This thread follows a nanobody, numbered straight along its chain, against a bacterial dinitrogenase iron-molybdenum cofactor biosynthesis domain-containing protein.

Target: MKVILIGEHDKGLGTPFPASTVSGKRRRTIIADVGLNCALGNAFIFVMGGKTHPNDLTSMTAGFDVVVALGAVAENACIEQGISPTRLPHPAVRGQAQLAALRDGLGALAIRQRGGGQ

Starting nanobody: QVQLVESGGGVVQTGDSLMLSCTVSGHNFSTRDAGWFRQTPRKQREFVAAINSKGNMEIYGNSVKGRFTVSRDNAKNMVYLRMNSLKPEDTAVYFCAVFKGKIGVDLTESDVEYWGQGTQVTVSS

Here is the predicted structure of the unmutated complex.
């Protein structure tokens, strides 16, 4: 089972979920803790002047079995491009229930990924 | 001819950070997916990290998740590996790689079209 996680944007750092950000740190820690094998992408990239430009999500997500959108912005970007993602909370959320939902959702995917029969 | 040249290897201490660079010459690097593998003497080359041609999708091996970051600069024909929180277990020869096709999860040596010569990284305790 091939999984890709789609975040909102890279804050102009040239990499999805930069390790220097709160969301990047949380995402990397949770994925390592639950053992999920996944690709990481962003719905938007920063361009000159602090504006964002949408990435081609159809091309990016081609060949993945499960597309996960982390937060509403990523989800809406996927839907606008004809992709039906699984929605999980954004990694920068502050509520304990939302953090638990993020961890539980990624954990369930990791279990499904390992539990594919013989 | 396509050539991949790694640099930035060396000897560091546990807990240090190190950045590897790879210069790709000889054709349309900006259209190719690229990444990094590593090898210790008794093992096959282990997948480390990969990044797609546009730089907007990344994949990491299980042993380096949370610690390593792959990136690329298509204007300079370069791919990079930033390694944080280094451990003795990260000691290996690191190889730059250009993939045959689009990257997905579960990447192996068989997905690679071009290899670099490798750069040694040694993490002392």
């Amino acid at each position: 089972m091939k999984v890709i996680l789609i975040g909102e944007h890279d804050k102009g750092l040239g990499t999805p979920f930069p390790a220097s950000t709160v969301s990047g740190k949380r995402r990397r820690t949770i994925i390592a803790d639950v053992g999920l094998n996944c690709a990481l992408g962003n719905a938007f990239i920063f361009v000159m002047g602090g504006k964002t430009h949408p990435n081609d999500l159809t091309s990016m997500t081609a060949g993945f079995d499960v597309v996960v959108a982390l937060g509403a912005v990523a989800e809406n970007a996927c839907i606008e491009q004809g992709i039906s993602p699984t929605r999980l909370p954004h990694p920068a959320v502050r509520g304990q229930a939302q953090l638990a939902a993020l961890r539980d959702g990624l954990g369930a995917l990791a279990i499904r990924q390992r539990g594919g029969g013989q | 001819q396509v050539q991949l040249v790694e640099s930035g290897g060396g000897v560091v201490q546990t807990g240090d950070s190190l950045m590897l660079s790879c210069t790709v010459s000889g054709h349309n690097f900006s259209t190719r997916d690229a990444g990094w593998f590593r090898q210790t003497p008794r093992k096959q080359r282990e997948f480390v990290a990969a990044i797609n041609s546009k730089g907007n999708m990344e994949i990491y091996g299980n042993s380096v998740k949370g610690r390593f970051t792959v990136s690329r600069d298509n204007a300079k024909n370069m791919v990079y590996l930033r390694m944080n929180s280094l451990k003795p277990e990260d000691t290996a020869v690191y190889f730059c790689a250009v993939f045959k096709g689009k990257i997905g999860v579960d990447l192996t040596e068989s997905d690679v079209e071009y290899w670099g010569q490798g750069t040694q990284v040694t993490v002392s305790s």

Every structure here is a computer model, and whether a change helps or hurts binding is likewise a computed prediction that no experiment has checked.

### Design 1: N to P at position 56, E to N at position 58

What is modeled in this case is a double replacement in CDR2, N to P at position 56 and E to N at position 58, and it is predicted to impair binding to the target. The running best is still the starting nanobody. There, the binder's N56 hydrogen-bonds to N55 in a target loop and also touches M60. E58 hydrogen-bonds to T15, rests against T15 and P16, and pairs backbone to backbone with L40 on a target strand. The model can't place either new residue reliably, so the new contacts are unknown. One plausible reason for the drop is that proline's side chain has no polar group to replace the asparagine's bond to N55, but the two changes can't be separated.

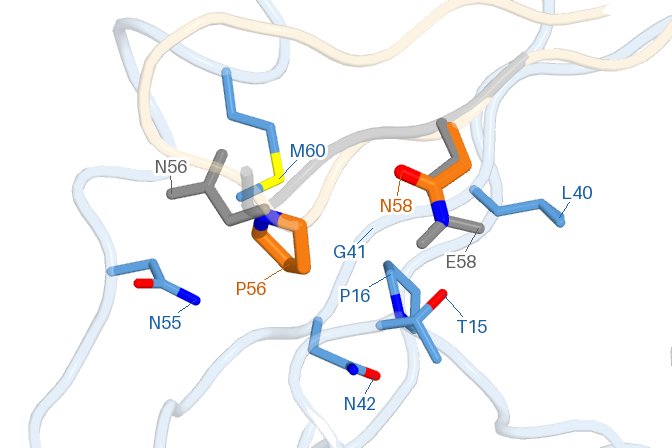
N to P at position 56 and E to N at position 58 (orange; old side chains gray), laid onto the earlier design's pose, with target residues T15, P16, L40, N55 and M60 among those in blue. The close-ups each come from a single predicted structure, whose polar contacts are dashed; the text goes by what most predictions agree on, which may be fewer bonds.

### Design 2: G to D at position 104

Affinity of the binder for the target following G to D at position 104, with the running best as reference, is predicted to increase. This position is in CDR3, and the original glycine makes no steady contact with the target. The new aspartate reaches K2, on a target strand, and forms a salt bridge with it. Nearby, the binder's K102 gains a hydrogen bond to the backbone of M60, while E58 loses its contact with T15. The likely reason for the gain is charge: a negative side chain now faces a lysine that had no partner at this position. D104 is carried forward.

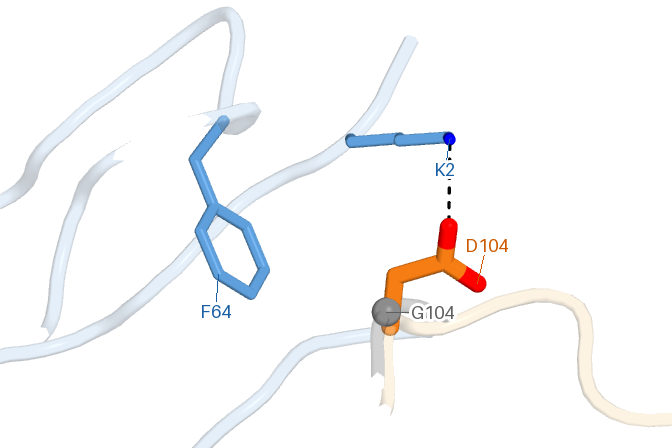
G to D at position 104, new side chain in orange, with target residues K2 and F64 in blue.

### Design 3: E to Y at position 58

Of the two, the running best and the variant with Y in place of E at position 58, the better predicted binder of the target is neither; they come out about the same. In the running best, E58 forms a salt bridge with R28 on a target helix, touches P16, and keeps its backbone pairing with L40. Tyrosine keeps that pairing and gives up the salt bridge. In return it lies against P16, F17 and L40 and hydrogen-bonds to the backbone of P16 and F17. K102 loses its bond to M60, and D104 its packing with K2. A fair inference is that the broad aromatic contact roughly pays for the lost charge pair. With no predicted gain, E58 stays.

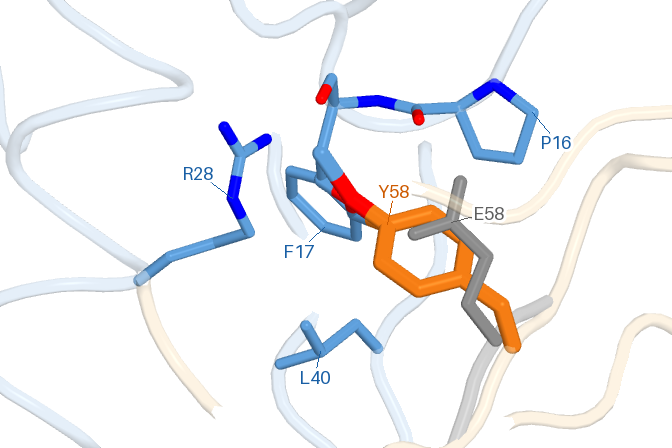
E to Y at position 58, old side chain gray and new one orange, with target residues P16, F17, R28 and L40 in blue.

### Design 4: V to T at position 105

What is modeled in this case is V to T at position 105, in CDR3, and it is predicted to enhance binding to the target. The valine sits against K2, N37, C38 and A39. Threonine keeps the last three neighbors and loses K2, while the binder's backbone at this position now hydrogen-bonds to N37. That bond doesn't come from the new side chain itself. Threonine is branched like valine but carries a hydroxyl, which may suit a spot where polar N37 lies beside C38 and A39. T105 joins D104 in the running best.

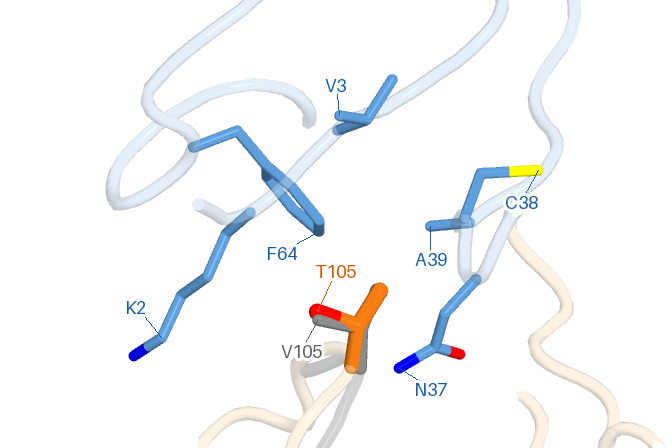
V to T at position 105, old side chain gray and new one orange, with target residues K2, N37, C38 and A39 among those in blue.

### Design 5: N to F at position 56, T to I at position 105

Affinity of the binder for the target following N to F at position 56 and T to I at position 105, with the running best as reference, is predicted to decrease by a large margin. Before the change, N56 holds its hydrogen bond to N55 and its contact with M60, and T105 has its backbone bond to N37 and its contacts with N37, C38 and A39. Neither new side chain gets a dependable position in the model. Both replacements trade a polar side chain for a purely hydrophobic one, a poor match for asparagines on the target, and that may be the problem. The blame can't be split between them, and the running best is unchanged.

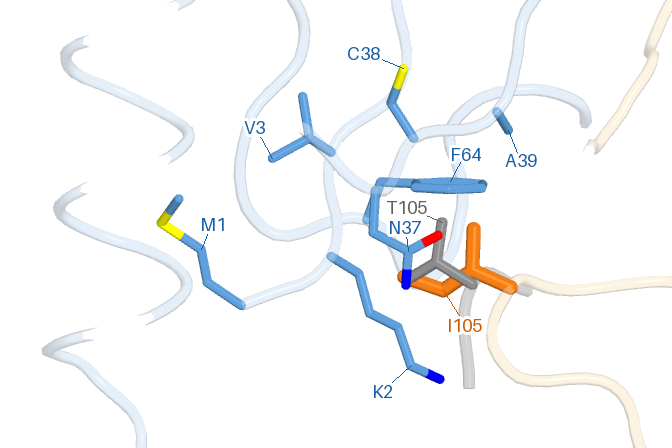
T to I at position 105, old side chain gray and new one orange, with target residues K2, N37, C38 and A39 among those in blue.

### Design 6: E to Q at position 58, T to S at position 105

Of the two, the running best and the variant with Q at position 58 and S at position 105, the better predicted binder of the target is the running best, and by a lot. It has E58 in its salt bridge with R28 and T105 against N37, C38 and A39. The variant's own contacts can't be read with any confidence. Glutamine is close to glutamate in size but has no charge, so it can't form a salt bridge with R28, and that may account for part of the loss. How much belongs to the serine isn't shown by this pair. E58 and T105 both stay.

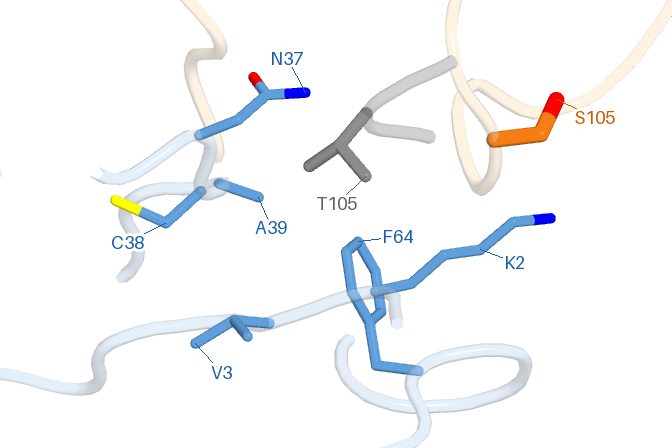
T to S at position 105 (orange; old side chain gray), laid onto the earlier design's pose, with target residues K2, N37, C38 and A39 among those in blue.

### Design 7: D to R at position 104, D to E at position 106

What is modeled in this case is a CDR3 pair, D to R at position 104 and D to E at position 106, and it is predicted to impair binding to the target. D104 has been holding K2 through a salt bridge. Arginine still lies against K2, but two positive charges now face each other, which is the likeliest source of trouble. At position 106, the aspartate has only slight contact with K2 and N37, and the glutamate has only slight contact with N37. K102 also loses its bond to the backbone of M60. Since the changes came together, the share due to position 106 is unknown. Neither is kept.

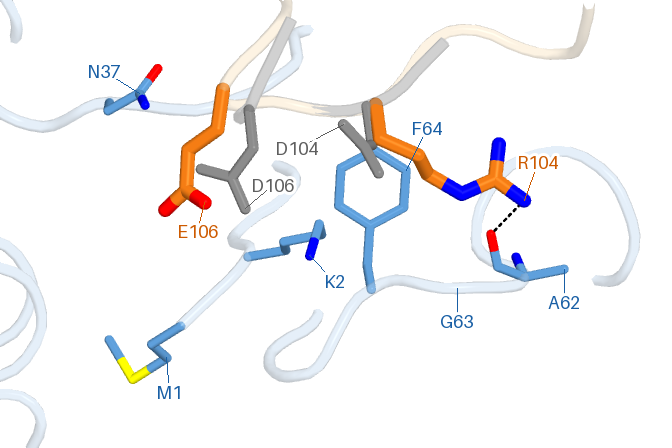
D to R at position 104 and D to E at position 106, old side chains gray and new ones orange, with target residues K2, N37, G63 and F64 among those in blue.

### Design 8: N to S at position 56, T to N at position 105

Affinity of the binder for the target following N to S at position 56 and T to N at position 105, with the running best as reference, is predicted to decrease sharply. S56 loses the side-chain contacts with N55 and M60, though its backbone now pairs with that of N42. N105 looks busy: it touches K2, N37 and C38, keeps the backbone bond to N37, and adds side-chain bonds to the backbone of V3 and N37. On paper that is more hydrogen bonding than before, so the contacts don't explain the size of the drop. The running best stands.

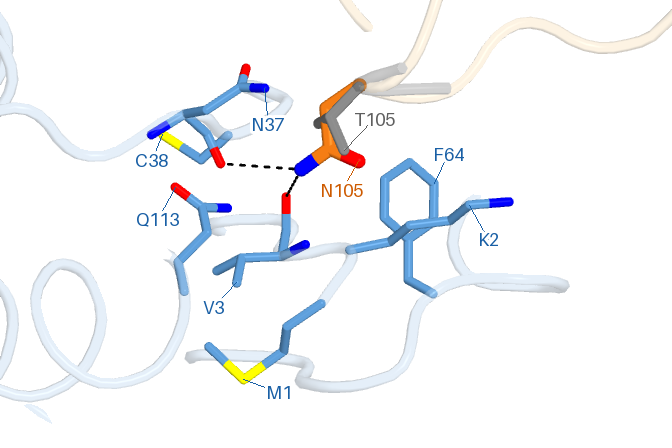
T to N at position 105, old side chain gray and new one orange, with target residues K2, V3, N37 and C38 among those in blue.

### Design 9: D to E at position 104

Of the two, the running best and the variant with E at position 104, the better predicted binder of the target is the running best. The listed contacts are identical: aspartate and glutamate both touch K2 and both form a salt bridge with it. What differs is length, as glutamate is one carbon longer and more flexible. Holding it in place may cost more, though the contacts themselves don't show this. D104 remains.

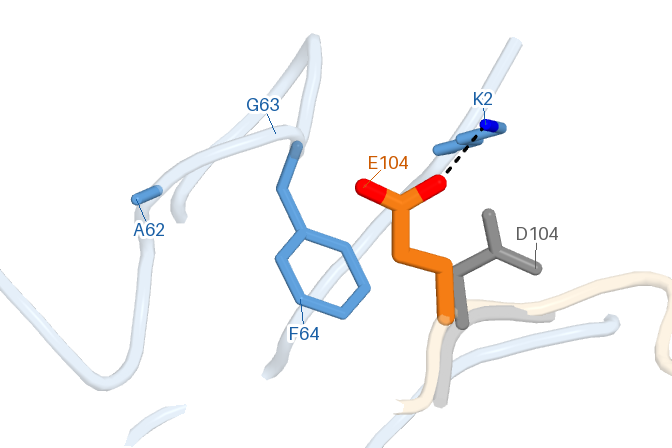
D to E at position 104, old side chain gray and new one orange, with target residues K2, A62, G63 and F64 in blue.

### Design 10: E to H at position 58

What is modeled in this case is E to H at position 58, and it is predicted to impair binding to the target severely. Histidine keeps the backbone pairing with L40 and the contact with P16, and it gains T15. The binder's Y60 also moves into contact with R28. What disappears is the salt bridge between E58 and R28. Histidine has no negative charge to offer that arginine, which is the probable reason for the loss. E58 is retained.

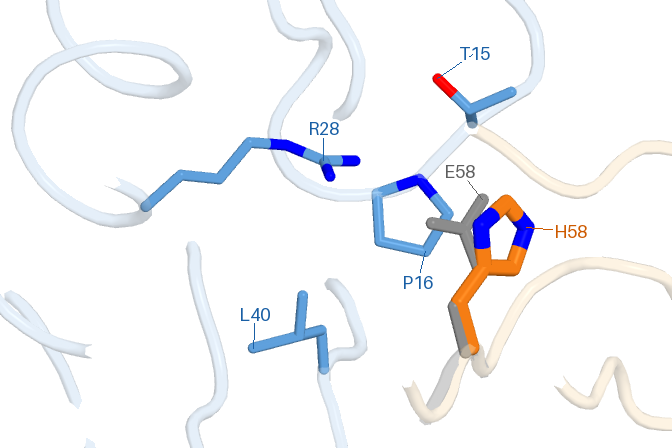
E to H at position 58, old side chain gray and new one orange, with target residues T15, P16, R28 and L40 in blue.

### Design 11: M to K at position 57

Affinity of the binder for the target following M to K at position 57, with the running best as reference, is predicted to fall a long way. M57, in CDR2, is buried among I4, A39, M60 and F64, a greasy patch of the target. The model finds no trustworthy placement for the lysine. A positive charge is poorly suited to such hydrophobic surroundings, which probably explains the result. M57 stays.

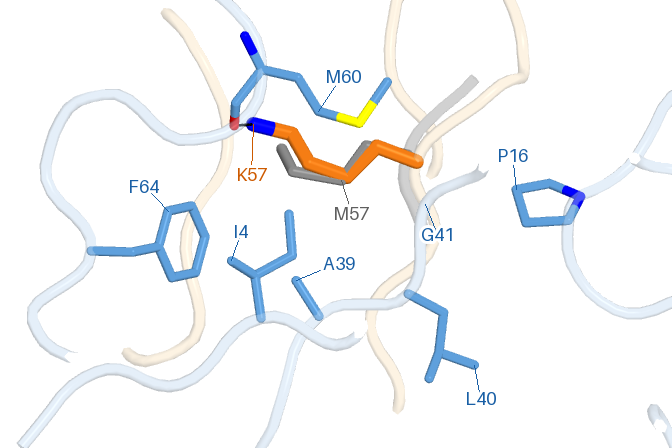
M to K at position 57, old side chain gray and new one orange, with target residues I4, A39, M60 and F64 among those in blue.

### Design 12: E to D at position 58

Of the two, the running best and the variant with D at position 58, the better predicted binder of the target is the running best. Yet aspartate keeps the salt bridge with R28, the contact with P16 and the pairing with L40, and even adds a hydrogen bond to T15. The contact list gives no reason for the loss. Aspartate is one carbon shorter, so it may have to strain to make the same contacts, but that is a guess. E58 is kept.

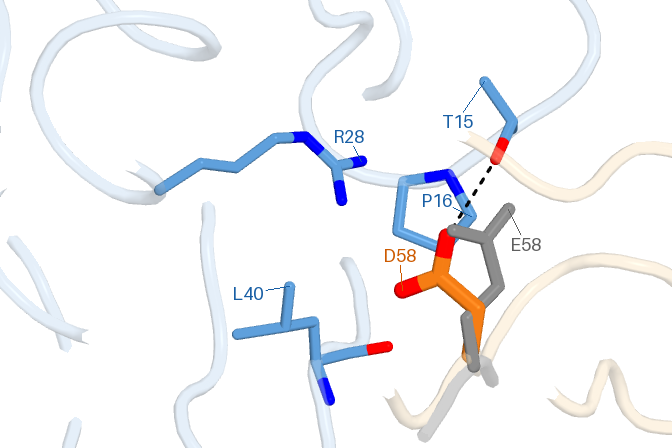
E to D at position 58, old side chain gray and new one orange, with target residues T15, P16, R28 and L40 in blue.

### Design 13: N to F at position 56, D to E at position 106

What is modeled in this case is N to F at position 56 with D to E at position 106, and the pair is predicted to impair binding to the target. F56 still touches N55 and M60, and its backbone pairs with N42, but the side-chain hydrogen bond to N55 is gone. E106 gains a salt bridge with K2, where D106 made little contact. Losing that polar bond to N55 may outweigh the new charge pair, though the two effects aren't isolated. Both positions revert.

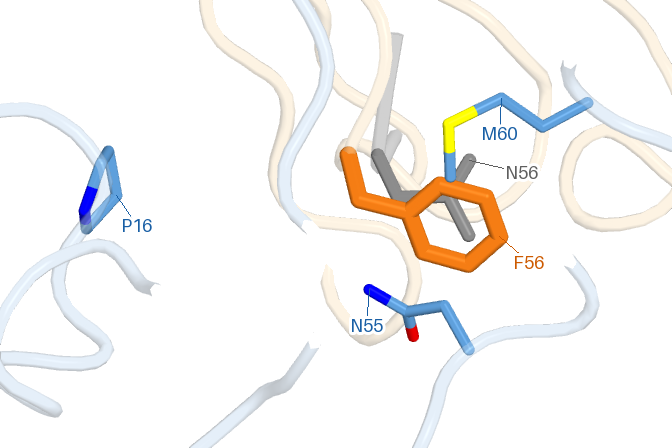
N to F at position 56, old side chain gray and new one orange, with target residues P16, N55 and M60 in blue.

### Design 14: N to T at position 56, D to T at position 104

Affinity of the binder for the target following N to T at position 56 and D to T at position 104, with the running best as reference, is predicted to increase. T56 keeps only its contact with N55, losing the hydrogen bond and M60. T104 gives up the salt bridge, but hydrogen-bonds to K2 and also reaches G63 and F64. The backbone of T105 now bonds to K2, and M57 loses I4. Threonine carries both a hydroxyl and a methyl, so at position 104 it may serve the lysine and the phenylalanine together. Which replacement brings the gain is unresolved, and both are carried forward.

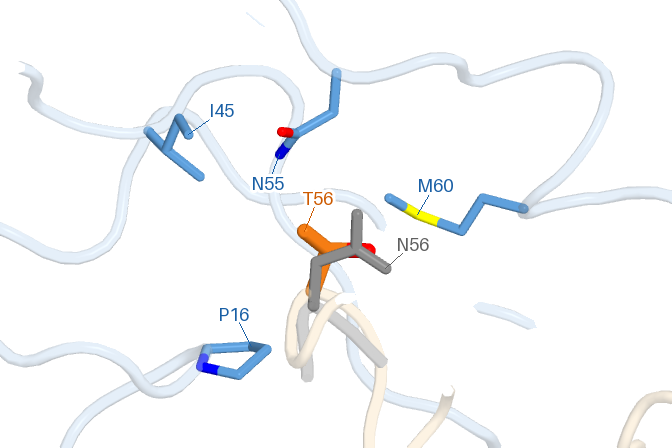
N to T at position 56, old side chain gray and new one orange, with target residues P16, I45, N55 and M60 in blue.

### Design 15: T to S at position 105

Of the two, the running best and the variant with S at position 105, the better predicted binder of the target is the running best, by a wide margin. T105 lies against N37 and C38, with its backbone bonded to K2. Serine keeps the hydroxyl but drops the methyl, and is left with only faint contact with M1, K2, V3 and F64. M57 regains I4 and the binder's N62 bonds to N37, yet neither makes up for it. The missing methyl is the likely cause. T105 stays.

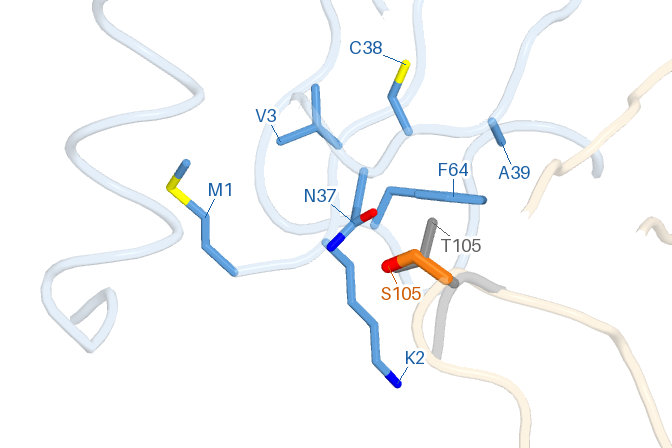
T to S at position 105, old side chain gray and new one orange, with target residues K2, N37, C38 and F64 among those in blue.

### Design 16: M to F at position 57, I to V at position 59

What is modeled in this case is a CDR2 pair, M to F at position 57 and I to V at position 59, and it is predicted to impair binding to the target badly. M57 touches A39, M60 and F64, and I59 also touches A39. All four side chains involved are hydrophobic, so polarity isn't the issue. Shape may be, but the variant's contacts are too uncertain to say, and the two changes can't be told apart. The running best is unchanged.

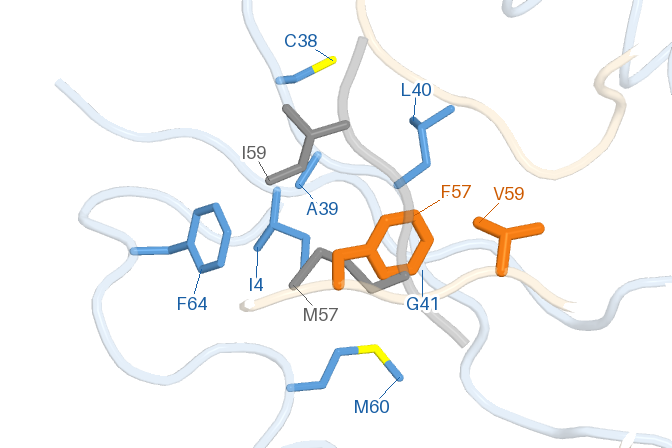
M to F at position 57 and I to V at position 59, old side chains gray and new ones orange, with target residues A39, L40, M60 and F64 among those in blue.

### Where it ends up

The overall best is the design carrying T56, T104 and T105, predicted to bind far better than the starting nanobody, with moderate confidence in its modeled interface.

Final nanobody: QVQLVESGGGVVQTGDSLMLSCTVSGHNFSTRDAGWFRQTPRKQREFVAAINSKGTMEIYGNSVKGRFTVSRDNAKNMVYLRMNSLKPEDTAVYFCAVFKGKITTDLTESDVEYWGQGTQVTVSS

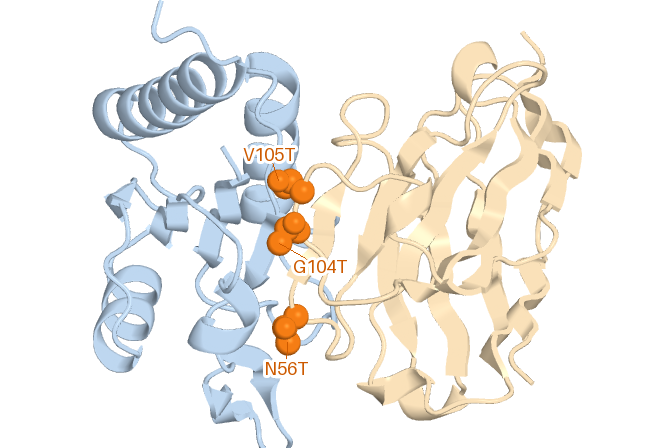
The whole final complex, target in pale blue and binder in pale orange, with the side chains that differ from the start as orange spheres.

### What this target wants from a binder

The predictions favor a CDR2 that keeps glutamate at position 58, facing R28, T15 and P16. Tyrosine merely ties there, aspartate and histidine lose, and the uncharged amides lose too, though only in pairs. Position 57 wants a hydrophobic side chain against A39, M60 and F64. Lysine fails clearly, and phenylalanine fails alongside a change at position 59, so methionine is the safe choice.

In CDR3, position 105 favors threonine, which beats valine and serine in single changes; isoleucine and asparagine lose only in company. Position 104 wants a short side chain that can engage K2. Aspartate beats glycine and glutamate, and threonine does better still, though it arrived together with T56. Avoid a positive charge there.

Position 56 is less settled: threonine is in the best design, while proline, phenylalanine and serine appear only in losing pairs. Position 106 is best left as aspartate for now, since glutamate has been tried only in losing pairs.